# Shaping a nanobody for the surface of ThiD

The surface this nanobody covers is largely made of loops, with stretches of helix and a little strand among them. It belongs to hydroxymethylpyrimidine/phosphomethylpyrimidine kinase (ThiD) from Aquifex aeolicus, an enzyme of thiamine biosynthesis. Every structure and binding outcome here comes from computer prediction, not measurement.

The target sequence: MIALSIAGFDNSGGAGTLADIRTFKHFGIYGVAVITALAVQNTQKVYEVFPIPPDVVKEELKAIFEDFPIKGVKIGMLANKEIAEVVYETLKSKKTNFIVLDPVFRSKSGRELLSEEGVEFLKSEFIKIVDLITPNVPEAEILCGEEIKSLEDVKNCAQKIYSLGAKSVLIKGGHLKGNYAIDILYDGKSFYEFKAPKIAGKTPRGTGCVYSSAILANYLRHKDLIKAIKTAKDFITEAIKNSKKLGKGYEIMDF

The starting nanobody (VHH), 118 residues long: EVQLVESGGRLVRTGGSLRLSCAASGSKFSDYAMGWFRQAPGKEREVVALIYRTGGQTYHADFVKGRFTISRDNAKNTVYLQMNSLKPEDTAVYYCAADYEGFFFQYWGQGTQVTVSS

Predicted complex (target, then binder):
């Protein structure tokens, strides 16, 4: 069983392709990668990000697909519209078992990471080949075009994202209730909740990358999306609890 | 990256009131759910109150229900904790926290000391 990570390279190892491959390995999945951008960063700071030329991304994809029987794909940071187009055109023409998109539009500081044109391409075309899209609440608002103020709004937004073409939609942190972090899945028929206790005192980076990669790995193992998400939610909760300050800055999930 | 600075912690008598403030900078504040946490000496950090990104939903822990109120002003990038009917058991360092990813609070302030005297 072989999975492909299409994401940026975070040289601190906390996120991006390194985190994706480590997650696949943890669940017994052989991982291969296509790099979309090189980040110069450590646990304290992102110094610079270099998008990979789209032609190079295309050649990376070609080399991987001609050699490996890819069963699942996890897509993270796409960097720009041109890279998103190359990835879309390649995956549209390939048969894989499952495509998970972690839609990265803005940094945690609010910096735009995908242009308005790139976001529109994702919503109009790219999303149609995606089996599971895993936005957080701000990303879901961008996708559905509406503000989320309640659980009812989360459900409406998930249905709108589904109508754009994704086969299933998992909105992370879509509901605040008591001491729980609650994710909401819409699979085109029903809504499901996935909850775990909110964790205090830990601030690791890469949780979106690890969560989406764990979902893909467990889907390939079990062929059951609900079970895959539940297993991944439990895993990410424990990984956050056990994260370590390995450098001078934010924690890293070491598993 | 968001930075959080708490203020307003001080010594206050039992039965008194206090308002804590938390100023945020460095990113779009309205994208974050916010919370107040507290930690007394020798105790684990515990949630006091949570507030949704737009202020429409709140959560208050049972031990402060009816006494503390969380609120936010997105125009001022500030979250507040109004603390009424204070008890000695409320003595703790109070922390402001921000949640963007929906799993846990990624950003924390340094805390502000609240002391409630008998």

Residues are numbered sequentially along each chain, not by an antibody scheme. Each step makes one or two swaps in the template, meaning the best design so far. The first template is the starting nanobody, which cannot be placed reliably on the target.

## The far end of CDR2

Step 1. What does Y59F, which removes a hydroxyl from the binder's second binding loop, CDR2, do?

Prediction: The variant scores below the template. Neither design has a dependable position on ThiD, so contacts cannot explain the drop. Tyr59 stays.

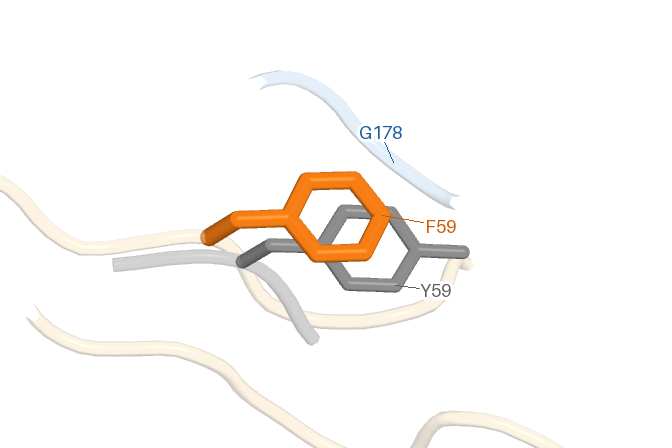
Y59F near target Gly178, with the old side chain in gray, the new one in orange and target residues in blue. Each close-up shows one of several predicted models, with close polar atoms joined by dashes; the text follows the consensus of the predictions, so the two can differ.

Step 2. How does Y59Q, trading the ring for a flexible amide, fare?

Prediction: Predicted binding is weaker. The placement remains uncertain, leaving no contacts to interpret, and the template keeps its tyrosine.

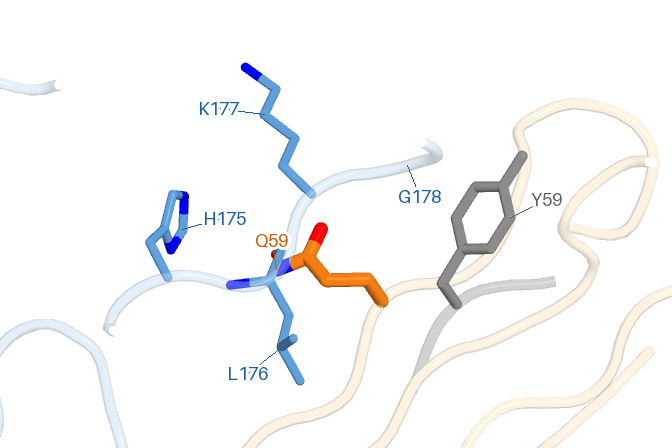
Y59Q with target His175, Leu176, Lys177 and Gly178.

Step 3. What about Y59W, which puts a larger ring at the same spot?

Prediction: The modelled interface improves greatly. The nanobody now takes a well-defined position, with its Trp59 lying against target Lys177 and Gly178. Glycine leaves the backbone exposed, and the broad indole probably covers that stretch better than a single ring or an amide can. Y59W enters the template.

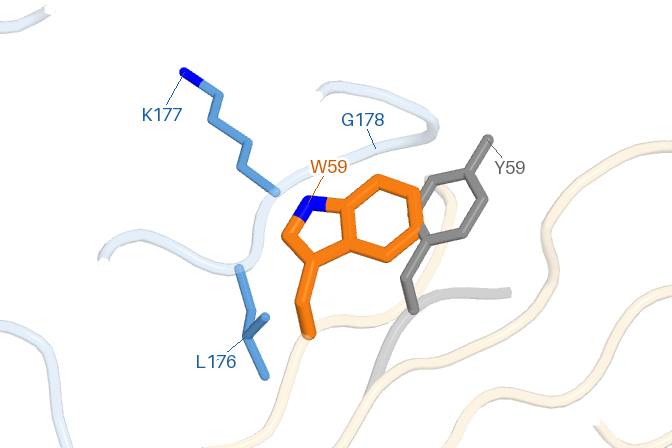
Y59W with target Leu176, Lys177 and Gly178.

## CDR1 and CDR2 beside the target's Arg106 and Lys149 loops

Step 4. What follows when K28Q removes a positive charge from CDR1?

Prediction: The design scores about level with the template. Binder Lys28 sits near target Arg106, another positive residue, while Gln28 only grazes it. Binder Ser27 and Tyr32 gain hydrogen bonds to the backbone of target Lys108, but binder Glu1 loses its bond to target Tyr250. These changes may cancel, and the swap is set aside.

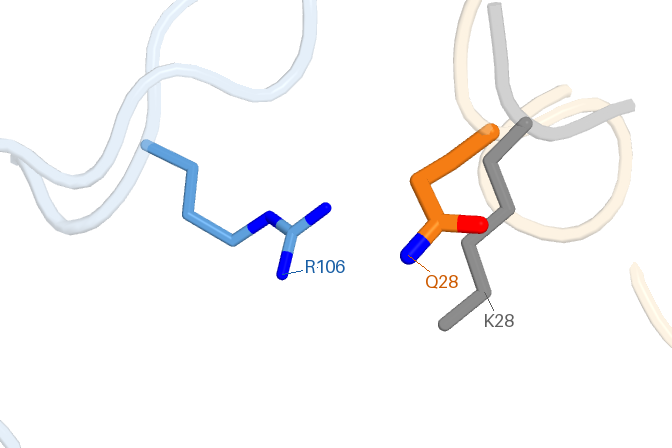
K28Q beside target Arg106.

Step 5. And K28W, with a bulky aromatic there?

Prediction: Predicted binding is essentially unchanged. Trp28 removes the like-charge pairing but finds no consistent partner on the target. Elsewhere contacts are traded: binder Tyr32 gains a hydrogen bond to the backbone of target Lys108, for instance, while binder Glu101 loses one to target Thr207. Lys28 remains.

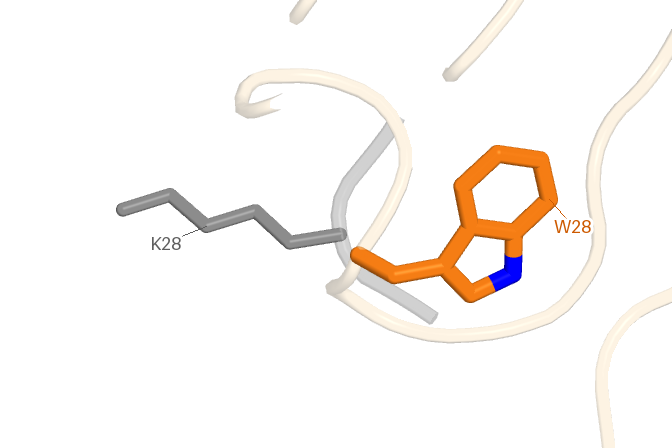
K28W, with no target residue near enough to draw.

Step 6. What does Q57D, a shorter and acidic side chain in CDR2, change?

Prediction: The modelled interface holds about steady. Binder Gln57 pairs backbone to backbone with target Lys149, rests on Ser150 and hydrogen-bonds to the backbone of Leu151. Asp57 loses only the Leu151 bond. Distant gains, including a salt bridge between binder Glu1 and target Arg205, may compensate. The template is unchanged.

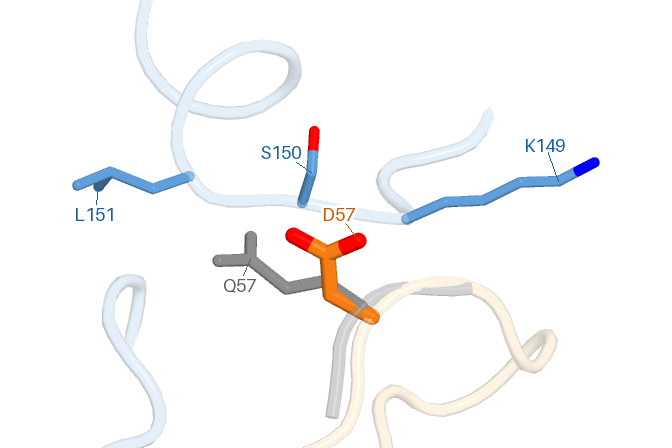
Q57D with target Lys149, Ser150 and Leu151.

Step 7. How does K28R, which keeps the CDR1 charge but reshapes it, compare?

Prediction: It scores slightly above the template. Where binder Lys28 simply sits near target Arg106, Arg28 makes a hydrogen bond to the backbone of target Ser107. Arginine's long reach and hydrogen-donating tip plausibly explain the small gain, since neither glutamine nor tryptophan makes this bond. K28R is carried forward.

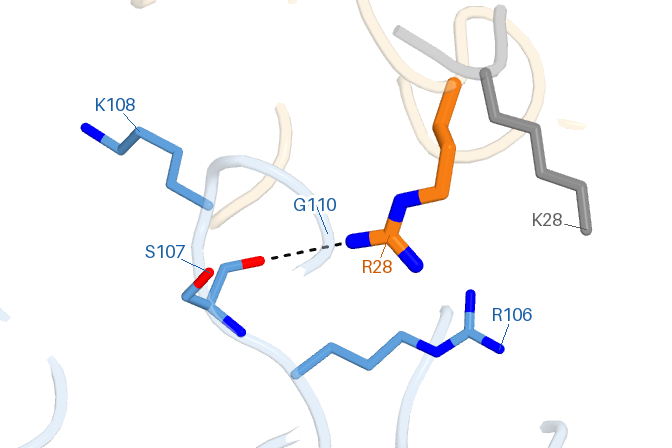
K28R with target Arg106, Ser107, Lys108 and Gly110.

## CDR3 at the target's Lys198 and nearby helices

Step 8. What happens when D99Q and F103W are made together in CDR3?

Prediction: There is little change in predicted binding. The salt bridge from binder Asp99 to target Lys198 becomes a hydrogen bond from Gln99. Binder Trp103 keeps the contacts of Phe103 with target Thr207, Tyr211, Ile236 and Ile240, exchanges Lys172 for Lys233, and adds a backbone hydrogen bond with Ile199. Each swap could be neutral, or one could offset the other. Neither is kept.

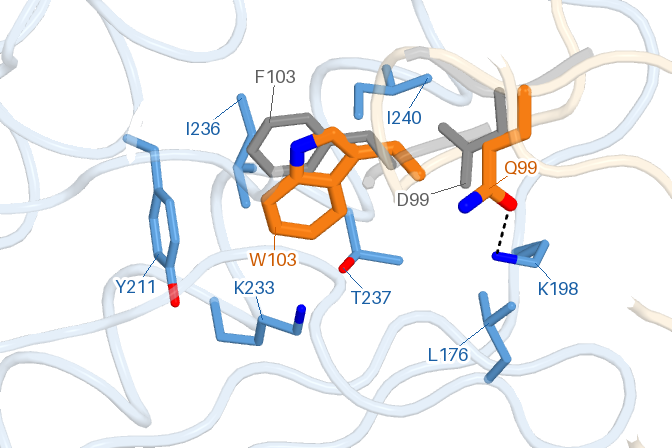
D99Q and F103W amid target residues including Lys198, Tyr211, Lys233, Ile236 and Ile240.

## CDR2 along the target's Lys149 loop

Step 9. What comes of pairing T54S with Q57E?

Prediction: Predicted binding is stronger, though the contacts do not show why. Binder Ser54 touches target Glu147 and Lys149 as Thr54 does, but lacks its hydrogen bond to the Ile148 backbone. Binder Glu57 keeps the contacts of Gln57, including the bond to target Leu151 that aspartate loses. A negative charge with enough reach might suit this lysine-bearing loop, but neither swap is tested alone. Both join the template.

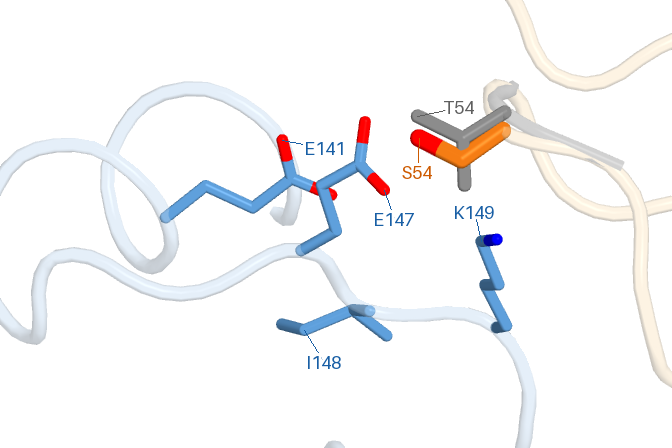
T54S with target Glu141, Glu147, Ile148 and Lys149.

## CDR3 beside the target's Pro204

Step 10. What is the effect of F104E, an acid in place of a ring?

Prediction: The modelled interface deteriorates sharply. Binder Phe104 nestles against target Thr203, Pro204, Thr207 and Ile240, whereas the Glu104 variant has no reliable placement. This largely nonpolar patch probably offers a carboxylate little in return for shedding its water. Phe104 stays.

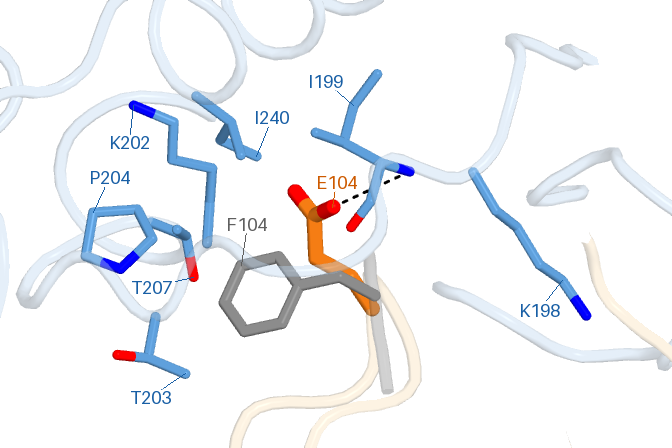
F104E amid target residues including Thr203, Pro204, Thr207 and Ile240.

## The CDR2 turn

Step 11. How does the binder respond to G56W, a large side chain where there is none?

Prediction: The variant scores far below the template. Binder Gly56 only brushes target Lys149, yet with Trp56 the whole docking arrangement becomes uncertain. The turn may need backbone angles that favor glycine, or it may lack room for an indole. The glycine is retained.

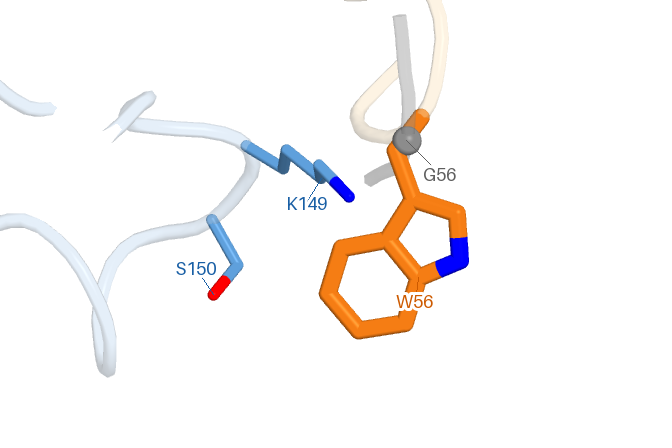
G56W beside target Lys149 and Ser150.

Step 12. What if S54Y adds a ring while E57Q restores the earlier glutamine?

Prediction: Predicted binding is much weaker. Binder Tyr54 keeps the serine's contacts with target Glu147 and Lys149 and adds a hydrogen bond to Glu141. Binder Gln57, however, holds only its backbone pairing with target Lys149, letting go of Ser150 and Leu151. Glutamine makes those contacts in earlier templates, so the tyrosine may be displacing the loop, though its effect is not isolated. Both swaps are dropped.

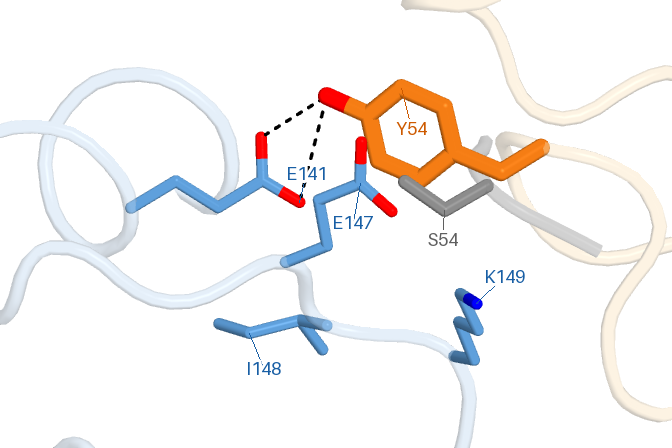
S54Y with target Glu141, Glu147, Ile148 and Lys149.

## CDR2 and CDR3 around the target's Lys172 to Leu176 stretch

Step 13. What do Y52I in CDR2 and G102Y in CDR3 do together?

Prediction: The pair scores far below the template. Binder Tyr52 lies against target Ile148, Lys149, Ser150 and Leu176 and hydrogen-bonds to the backbones of Leu151 and Gly174. Ile52 retains just the Lys149 and Leu176 contacts. Meanwhile binder Tyr102, replacing a glycine that hardly meets the target, presses against Lys172, Gly173 and Ala181 and bonds to Asp183, Lys198 and Lys233. The losses at position 52 may outweigh these gains, or the added bulk at 102 may itself be costly. The template stands.

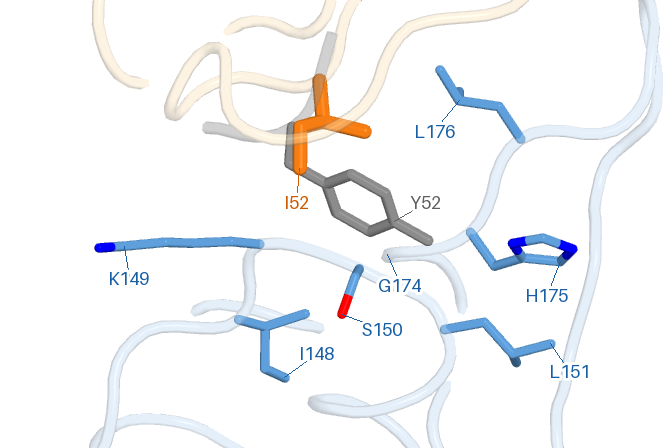
Y52I with target Ile148 through Leu151 and Gly174 through Leu176.

Step 14. Where does F103Q, a polar replacement for a CDR3 ring, leave the design?

Prediction: The modelled interface is about as good as before. Of the target residues that binder Phe103 touches, Gln103 keeps only Tyr211, but it forms hydrogen bonds to target Asp183 and Lys233. Binder Glu101 also gains a bond to target Thr207. Polar contacts seem to make up for lost packing, and the swap is not adopted.

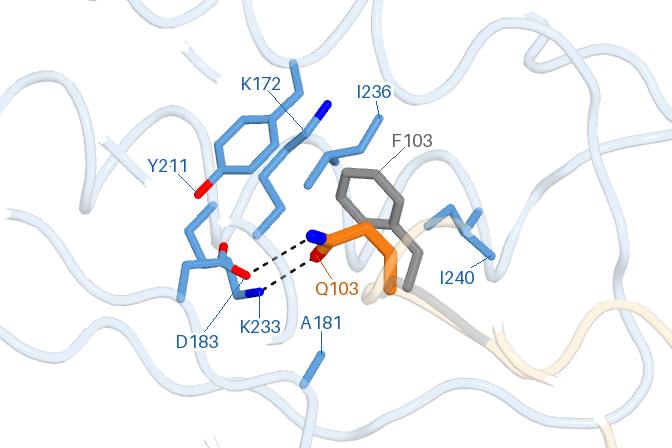
F103Q amid target residues including Asp183, Tyr211, Lys233, Ile236 and Ile240.

## The whole interface

The best design is the template from step 9, carrying K28R, T54S, Q57E and Y59W. It scores far above the start, and its interface is predicted with confidence.

Its sequence: EVQLVESGGRLVRTGGSLRLSCAASGSRFSDYAMGWFRQAPGKEREVVALIYRSGGETWHADFVKGRFTISRDNAKNTVYLQMNSLKPEDTAVYYCAADYEGFFFQYWGQGTQVTVSS

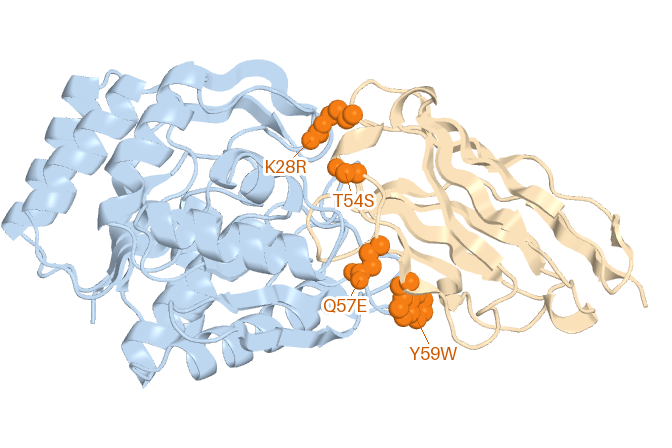
The final complex, with the target in pale blue, the binder in pale orange and side chains that differ from the start as orange spheres.

## What ThiD wants from a binder

The predictions favor aromatic anchors in both CDR2 and CDR3. The clearest are binder Trp59, over target Lys177 and Gly178, and binder Phe104, on the patch around target Pro204 and Ile240. Binder Tyr52, whose ring and hydroxyl link neighboring target loops, is a likely third, although it is changed only in a pair. Salt bridges from binder Arg53 to target Glu141 and from binder Asp99 to target Lys198 accompany them, with their individual value untested.

Around these anchors, the predictions favor a small serine at binder position 54 together with glutamate at 57, glycine at 56 and, slightly, arginine at 28. Position 103 is more forgiving, accepting either a ring that packs or an amide that hydrogen-bonds.

The changes to avoid are a smaller side chain at 59, an acid at 104, bulk at 56, and the combinations S54Y with E57Q and Y52I with G102Y. In both combinations a new tyrosine gains contacts, yet CDR2 loses part of its hold on the target's Lys149 loop and predicted binding falls steeply.